# Side-chain replacements in a minibinder for an alpha/beta hydrolase-like protein

The target is a KANL3/Tex30 alpha/beta hydrolase-like domain-containing protein from Actinomycetota.

Target sequence: MKPKGLILFHGAGGNRDHGTFLDIERLIDIPILRYNFAYREANAKRPPPRADRLIEEVGEVAASFAEKLSVPQSSLVIGGRSMGGRVASMAVANGLPARGLVLLSYPFHPPGKPESLRVNHLHRIRRPTILISGDRDPFGSPQLLRHYAKWISSEVSIHILDGQNHNPKDTSKIIGPLFKWLYSLR

Starting binder sequence: MDDDFDDLSKSEKKELFKKAKKAIAKMKKIAKKDKDYSNFNEDEFDFYYNVLISLGNGKVKPKDIEI

The two are predicted to dock like this:
């Protein structure tokens, strides 16, 4: 089924105006929602609440955007950068309908604590997923990414960006793979 | 917008950086005391980690804020 829309959730310190999100909206020809979580709208200097509140918000936003577009939620691709992608992936693992999942710089563990893994929900993800991360990302090595991507119970597309950290600067290296992957979901 | 905190003033960035240093120090203490990390907010850590890396002008490295 062709994707009817895409929702992008920002990372812990980010917002809807992240340059990658703006470039995705400009260059990819489907309805795009760049979403600001409520805590970010309230105060840019505050840390996010616990993940279960954000997961609930992801579900509400997905339902609202699907209604606005008059499409089923299962036709929407959802995801985001860092925390935003992780929270979206947890919502999908919990049963939120989606066409596919976009994980930009997925934060597998806190830097310096590789044993503290954020992967337990991945085996419950049954939707096509794309992972795009820098090879120098302190939140997760290429080896960890390739290993835990296999836990996802669906097709996974993996793109590791040479010379990039947790916030890749060259959005062209993200847009190309993302566009090809979205097109492949026909 | 290239950085997560571009919408903050220089004064707000200085305040946030100081707050992040204090928060990371407290979170390290919690991580040491809480063997199962049940009292540790992962996303709060990632937020303040990103503050320190983004606003530290290259002077703060990932190893300086490891838990």
């Amino acid at each position: 089924m062709k994707p009817k829309g895409l929702i992008l959730f920002h990372g812990a310190g980010g917002n809807r105006d992240h340059g990658t999100f703006l470039d995705i909206e400009r260059l990819i020809d489907i309805p795009i929602l760049r979403y600001n979580f409520a805590y970010r709208e309230a105060n840019a200097k505050r840390p996010p609440p616990r993940a279960d509140r954000l997961i609930e918000e992801v579900g509400e936003v997905a339902a609202s955007f699907a209604e606005k577009l008059s499409v089923p939620q299962s036709s929407l691709v959802i995801g985001g950068r860092s925390m935003g992608g992780r929270v979206a992936s947890m919502a999908v693992a919990n049963g939120l309908p989606a066409r596919g999942l976009v994980l930009l710089s997925y934060p597998f563990h806190p830097p310096g604590k590789p044993e503290s893994l954020r992967v337990n929900h991945l085996h419950r993800i049954r939707r096509p997923t794309i992972l795009i991360s820098g090879d120098r990302d302190p939140f997760g090595s290429p080896q960890l990414l390739r290993h835990y991507a296999k836990w996802i119970s669906s097709e996974v597309s993996i793109h590791i960006l040479d010379g990039q950290n947790h916030n890749p600067k060259d959005t062209s290296k993200i847009i190309g793979p993302l566009f090809k992957w979205l097109y492949s979901l026909r | 917008m290239d950085d997560d905190f571009d919408d903050l003033s220089k004064s707000e960035k200085k305040e946030l950086f100081k707050k992040a240093k204090k928060a990371i120090a407290k979170m390290k203490k919690i991580a040491k005391k809480d063997k199962d990390y049940s009292n540790f907010n992962e996303d709060e850590f990632d937020f303040y980690y990103n503050v320190l890396i983004s606003l530290g002008n290259g002077k703060v490295k990932p190893k300086d804020i490891e838990i």

All structures and outcomes here come from comparing computer predictions of the interface, not from measurements.

## D46E

In helix 2 of the binder, Asp46 forms a salt bridge with target Arg118 and lies against target Phe139. What happens when this acid grows by one carbon?

The modelled interface improves greatly. Glu46 hydrogen-bonds to target Ser82 and to the backbone of target Ala12 and Met83, nestling against both. The extra reach probably brings the carboxylate to a better set of hydrogen-bond donors. This candidate becomes the incumbent, the best design so far and the base for further replacements.

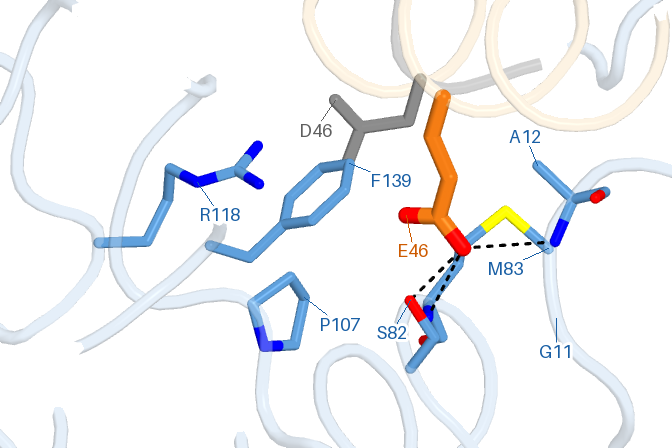
D46E, with the old side chain in gray, the new one in orange, and target residues including Ala12, Ser82, Met83 and Arg118 in blue. The close-ups each come from a single predicted structure, whose polar contacts are dashed; the text follows the consensus of the predictions, so the two can differ.

## F5E, D43E and I67W

Binder Phe5 touches target Gly13, while binder Asp43 meets target Met83 and pairs with target Arg86. Binder Ile67 contacts the target loop at Pro110, Pro111 and Lys113. How do two glutamates and a tryptophan fare in their place?

They bring a large predicted loss. The binder can no longer be placed reliably, so new contacts are unknown and no single replacement can be blamed.

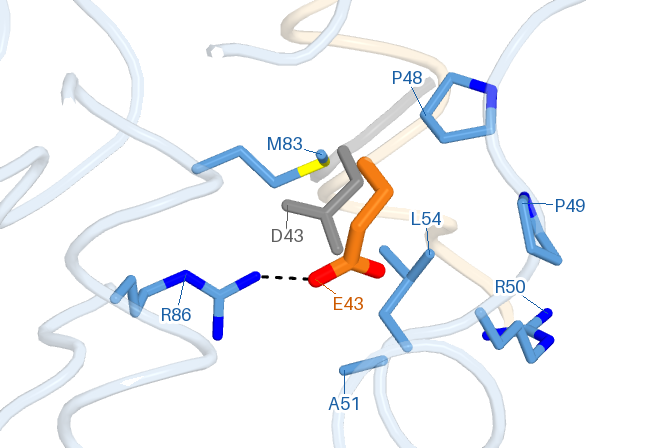
D43E near target Pro48, Met83 and Arg86.

## L8M, D43E and F47V

Binder Leu8 rests on target Lys45, and binder Asp43 meets target Met83 and Arg86. Binder Phe47 sits among target Ala12, Gly13 and the stretch from Lys45 to Pro48. What if all three change shape while keeping their chemical class?

The modelled interface deteriorates sharply, leaving no dependable docked structure. Valine may be too small for the ring's space, although the other replacements could contribute.

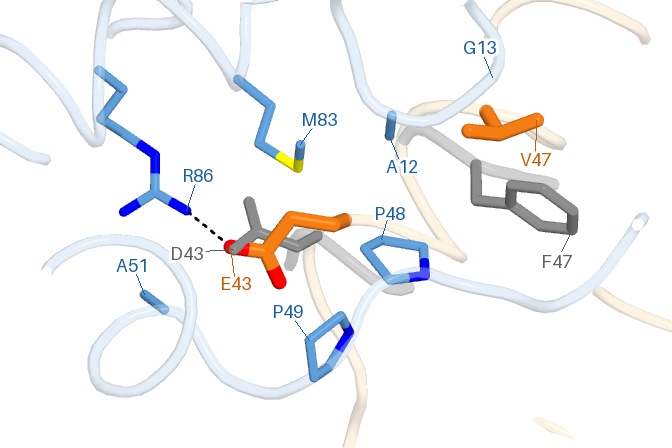
F47V and D43E with target Ala12, Gly13, Pro48, Met83 and Arg86.

## D3T, D4K and E46F

Binder Asp3 has no lasting partner, binder Asp4 contacts target Gly14 and Asn15, and binder Glu46 bonds to target Ala12, Ser82 and Met83. What follows from removing all three acids?

This is predicted to diminish binding greatly. Binder Phe46 lies against target Pro107, Pro110, Pro111 and Phe139, but its ring cannot make glutamate's hydrogen bonds, a plausible cause. The binder's N-terminal loop also suffers: Thr3 only grazes the target, Lys4 finds no partner, and Asp7 loses its salt bridge to target Arg40.

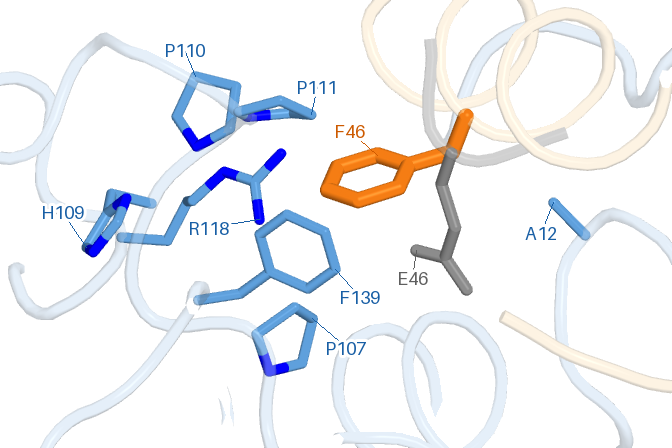
E46F among target Pro107, Pro110, Pro111 and Phe139.

## E12F, F40P, E42H and Y49E

Binder Glu12 and Glu42 form salt bridges with target Lys45 and Arg118, respectively. Binder Phe40 touches target Pro110, and binder Tyr49 covers target Pro111 and Phe139. What does replacing all four do?

The predicted loss is large, and the binder's position becomes uncertain. Giving up two salt bridges and two aromatic contacts at once probably removes too much support.

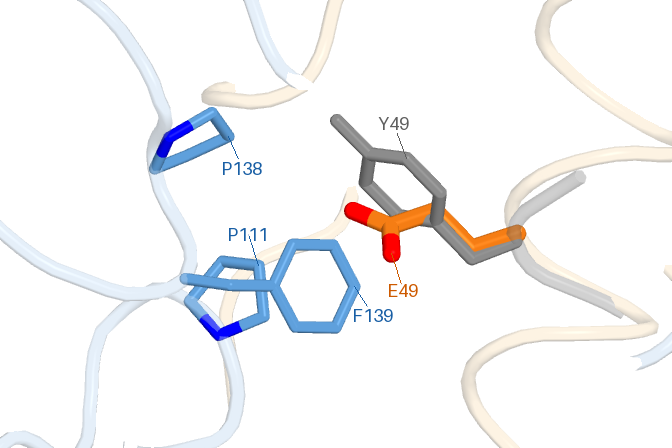
Y49E, overlaid on the incumbent's pose, beside target Pro111, Pro138 and Phe139.

## Y49F

Binder Tyr49 lies against target Pro111 and Phe139. What is the effect of deleting only its hydroxyl?

The modelled interface deteriorates markedly. Phe49 keeps both contacts, and binder Glu46 even adds one with target Phe139. The hydroxyl appears to matter, but the contacts do not explain why.

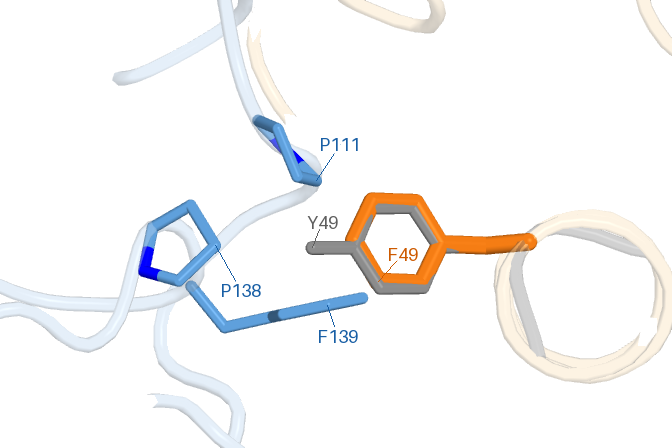
Y49F next to target Pro111, Pro138 and Phe139.

## D3S, F5L, L8I and D43N

In the binder's N-terminal loop, Asp3 is free, Phe5 touches target Gly13 and Leu8 touches target Lys45. How does the candidate fare if these change and binder Asp43, the partner of target Arg86, becomes an amide?

The result is a predicted loss. Binder Asn43 hydrogen-bonds to target Arg86 and the Pro49 backbone, and touches target Pro48 and Met83. Binder Ser3 stays free, Leu5 brushes target Ala44, and Ile8 still meets target Lys45. Trading a salt bridge for neutral hydrogen bonds may be the cost, though that change is not isolated.

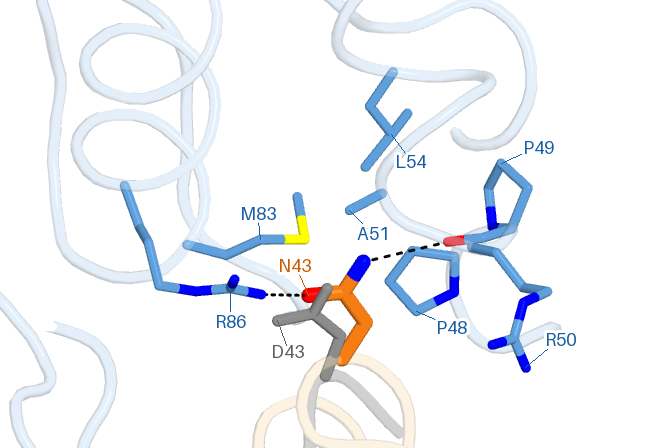
D43N with target Pro48, Pro49, Met83 and Arg86.

## L16D, F40M, F47W and N50H

Binder Leu16 and Phe40 touch target Lys45 and Pro110, respectively. Binder Phe47 fits between the target loops carrying Gly13 and Pro47, and binder Asn50 bonds to the backbone of target Ala12. What comes of changing these together?

Predicted binding falls steeply, with no trustworthy arrangement of the complex. Tryptophan may be too bulky for the site, but any of the four could be responsible.

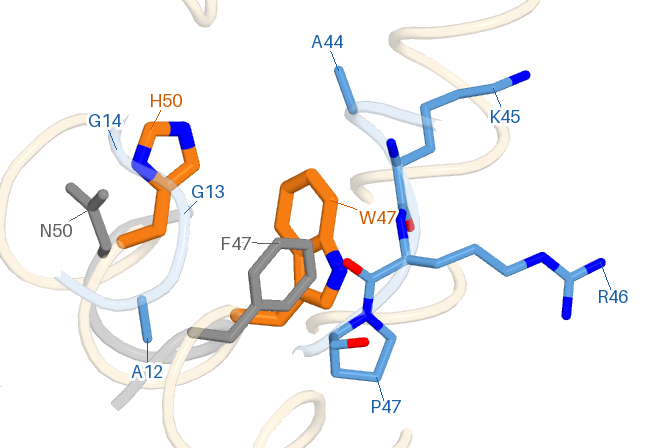
F47W and N50H, overlaid on the incumbent's pose, near target Ala12, Gly13, Lys45 and Pro47.

## F5L, D43I and P62K

Binder Phe5 contacts target Gly13, binder Asp43 contacts target Met83 and Arg86, and binder Pro62 contacts target Pro138. How do leucine, isoleucine and lysine compare?

They are predicted to diminish binding severely, and the docking is unresolved. One likely factor is that isoleucine offers target Arg86 neither a charge nor a side-chain hydrogen bond.

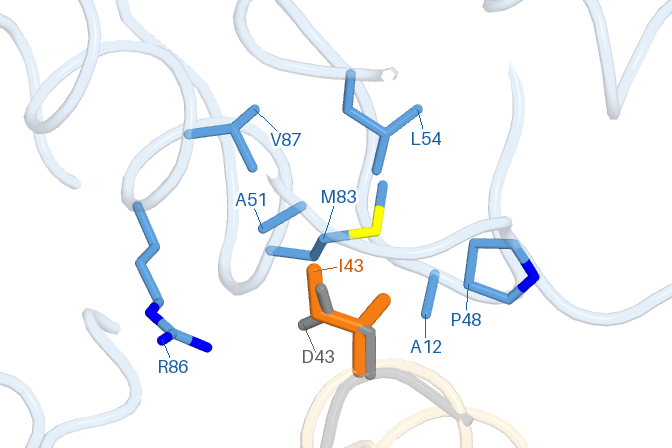
D43I near target Pro48, Leu54, Met83 and Arg86.

## V60T, E66L and I67F

In the binder's tail, Val60 has no regular partner, Glu66 touches target Pro111 and Gly112, and Ile67 meets target Pro110, Pro111 and Lys113. What does this reworked tail achieve?

The modelled interface deteriorates so much that its geometry is in doubt. The terminal ring or the lost acid may suit this lysine-bearing target loop poorly, but there are no reliable contacts to confirm it.

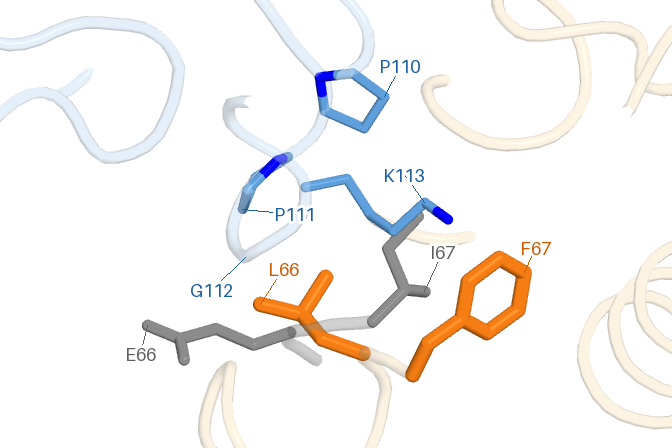
I67F and E66L along target Pro110, Pro111, Gly112 and Lys113.

## D7E, D34Q, N50D and I67L

Binder Asp7 pairs with target Arg40, while binder Asp34 makes no persistent contact. Binder Asn50 bonds to the backbone of target Ala12, and binder Ile67 holds target Pro110, Pro111 and Lys113. Where do these four replacements lead?

They are predicted to boost binding, and all four pass into the new incumbent. Binder Glu7 keeps the salt bridge and also reaches target Ala44. Binder Asp50 touches target Gly13 and bonds to its backbone. Binder Gln34 remains free and Leu67 repeats isoleucine's contacts, so the two new acids are plausible, though unproven, sources of the gain.

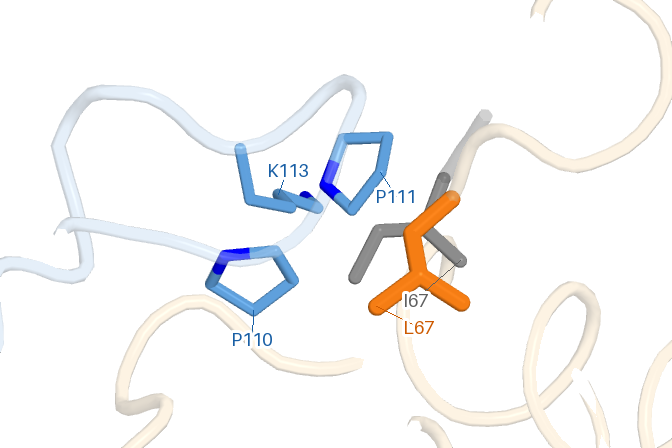
I67L beside target Pro110, Pro111 and Lys113.

## F40N, E42L and F45Y

In this incumbent, binder Phe40 has no consistent contact, binder Glu42 pairs with target Arg118, and binder Phe45 touches target Pro111 and Phe139. What happens when they become asparagine, leucine and tyrosine?

The modelled interface improves, and this candidate takes over as incumbent. Binder Leu42 gives up the salt bridge but lies against target Pro110 and Arg118. Binder Tyr45 adds target Pro110 to the ring's contacts, and binder Asn40 stays free. New hydrogen bonds link binder Gln34 to target Lys113, and binder Asp36 and Tyr37 to target Ser116. The trio probably seats this target loop more snugly.

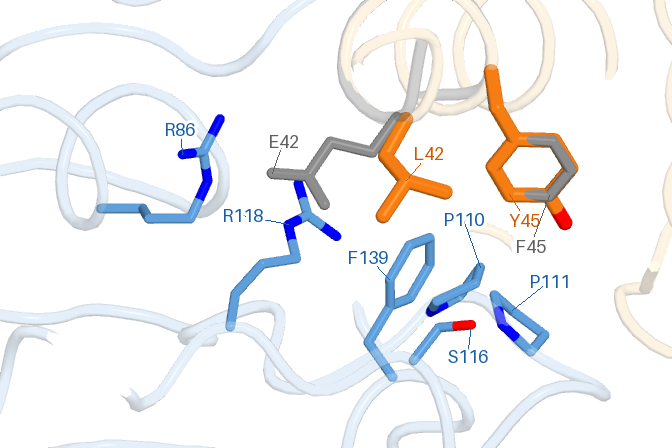
E42L and F45Y with target Pro110, Pro111, Arg118 and Phe139.

## D4L, Y45Q and Y49R

Binder Asp4 makes backbone hydrogen bonds with target Asn15 and Arg40. Binder Tyr45 and Tyr49 both touch target Phe139, and Tyr45 also covers target Pro110 and Pro111. What if the acid turns nonpolar and the rings become flexible polar chains?

A large predicted loss follows. Binder Leu4 touches target Gly14 and keeps only the bond to target Arg40, binder Arg49 moves to target Pro111, and binder Gln45 disengages. The three hydrogen bonds just gained also vanish. Stripping aromatic cover from the target's nonpolar patch is a likely cause.

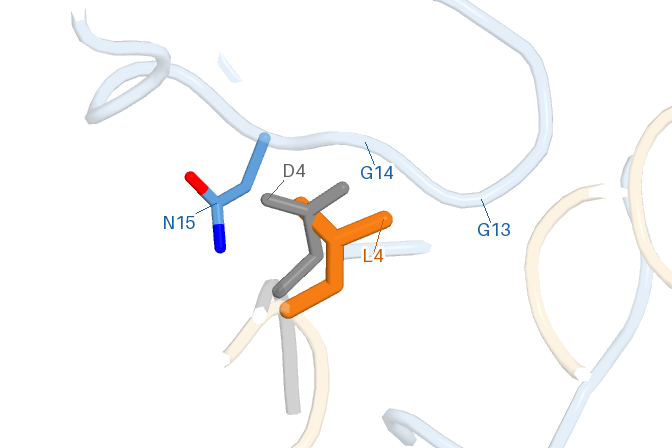
D4L near target Gly13, Gly14 and Asn15.

## F47V

Binder Phe47 contacts target Ala12, Gly13 and Lys45 through Pro48. What does valine do here on its own?

The modelled interface deteriorates drastically, and the binder has no well-defined position. A short, branched side chain presumably cannot span the two target loops as the ring does. This replacement could therefore account for the loss in the earlier candidate that carries it.

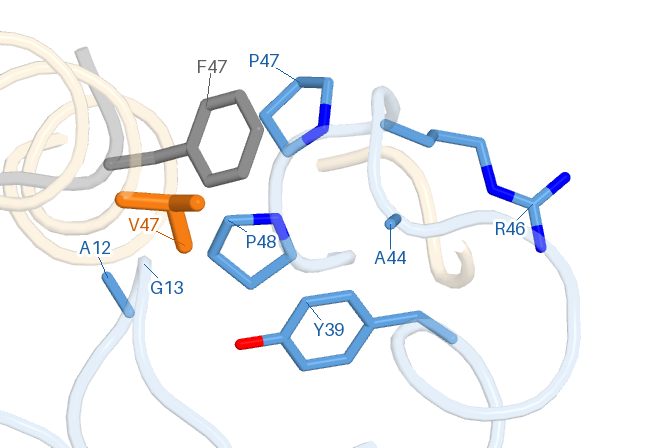
F47V, overlaid on the incumbent's pose, among target Ala12, Gly13, Pro47 and Pro48.

## Y45F

Binder Tyr45 covers target Pro110, Pro111 and Phe139. What comes of returning it to phenylalanine?

Predicted binding is essentially unchanged, and the incumbent keeps Tyr45. Phe45 touches the same residues, so the ring seems to do the work. This suggests that the earlier gain owes more to F40N, E42L or both than to F45Y.

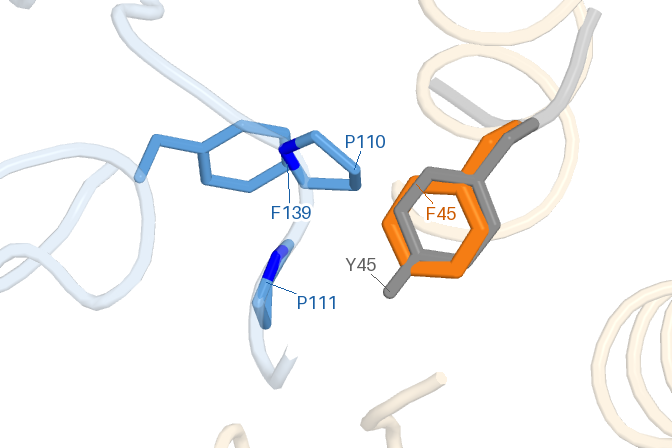
Y45F against target Pro110, Pro111 and Phe139.

## L16Y, K19R and Y37Q

In binder helix 1, Leu16 rests on target Lys45, which binder Lys19 only skims. Binder Tyr37 makes a backbone hydrogen bond with target Ser116. How do replacements at these sites fare?

Together they give a heavy predicted loss and an uncertain docking. The old contacts offer little explanation, since a backbone bond need not depend on the side chain.

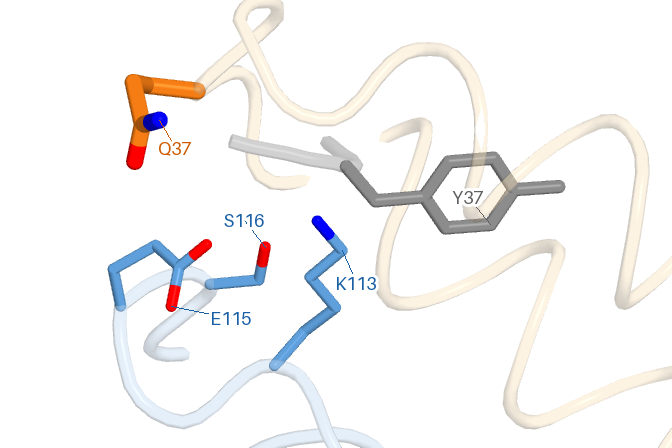
Y37Q, overlaid on the incumbent's pose, near target Lys113, Glu115 and Ser116.

## D4N, L8N, D36E and Y45R

Binder Asp4 bonds to target Asn15 and Arg40, binder Leu8 touches target Lys45, and binder Asp36 bonds to target Ser116. What if they change along with binder Tyr45, which covers target Pro110, Pro111 and Phe139?

The candidate is predicted to diminish binding greatly, and no credible complex emerges. Arginine is probably a poor match for a nonpolar patch near target Arg118, though the other replacements may share the blame.

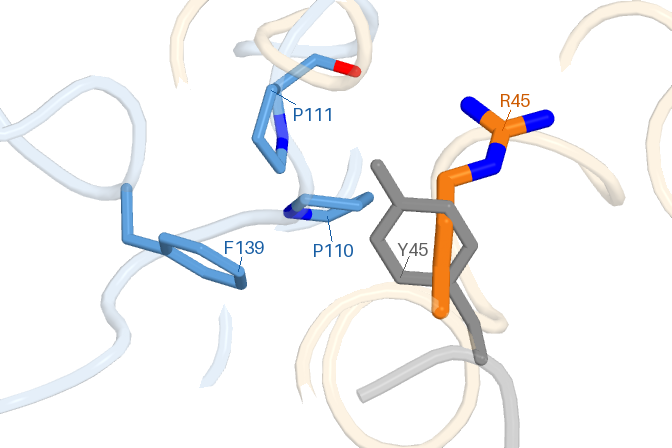
Y45R, overlaid on the incumbent's pose, beside target Pro110, Pro111 and Phe139.

## F5D, E7K and Y48T

Binder Phe5 touches target Gly13, binder Glu7 pairs with target Arg40 and meets target Ala44, and binder Tyr48 just reaches target Pro47. What results from removing two rings and reversing a charge?

The modelled interface deteriorates substantially. The binder shifts, none of the new residues holds a contact, and binder Asp4 and Asp36 lose their hydrogen bonds to the target. Repulsion between binder Lys7 and target Arg40 may contribute.

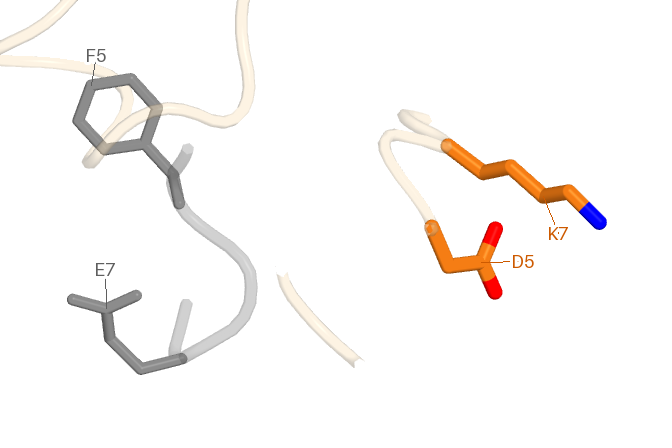
E7K and F5D, with the incumbent overlaid on the candidate's pose and no target residue close enough to draw.

## The resulting design and what the target wants

The best design overall carries D7E, D34Q, F40N, E42L, F45Y, D46E, N50D and I67L. Its interface is confidently modelled and represents a large predicted gain over the start.

Final binder sequence: MDDDFDELSKSEKKELFKKAKKAIAKMKKIAKKQKDYSNNNLDEYEFYYDVLISLGNGKVKPKDIEL

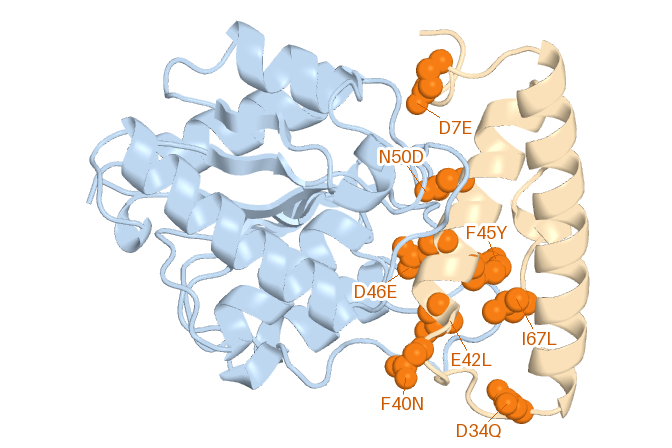
The final complex, with the target in pale blue, the binder in pale orange, and side chains that differ from the start as orange spheres.

The predictions favor an interface built on binder helix 2, where single replacements give the firmest evidence. Position 46 prefers glutamate to aspartate: in the final model it bonds to target Ser82 and pairs with target Arg118. Position 47 prefers phenylalanine, which spans two target loops. Position 49 prefers tyrosine to phenylalanine, whereas position 45 accepts either ring against target Pro110, Pro111 and Phe139.

With less certainty, grouped replacements favor binder Asp43 facing target Arg86, Leu42 against target Pro110, and Asp50 at the backbone of target Gly13. Outside the helix, they favor an acid at binder position 7 for target Arg40 and an aliphatic residue at position 67 beside target Pro110.

The predictions argue against shrinking binder Phe47 or removing the hydroxyl of binder Tyr49. More tentatively, they disfavor replacing the acids at binder positions 43 and 46, reversing the charge at 7, or exchanging the rings at 45 and 49 for flexible polar or charged side chains.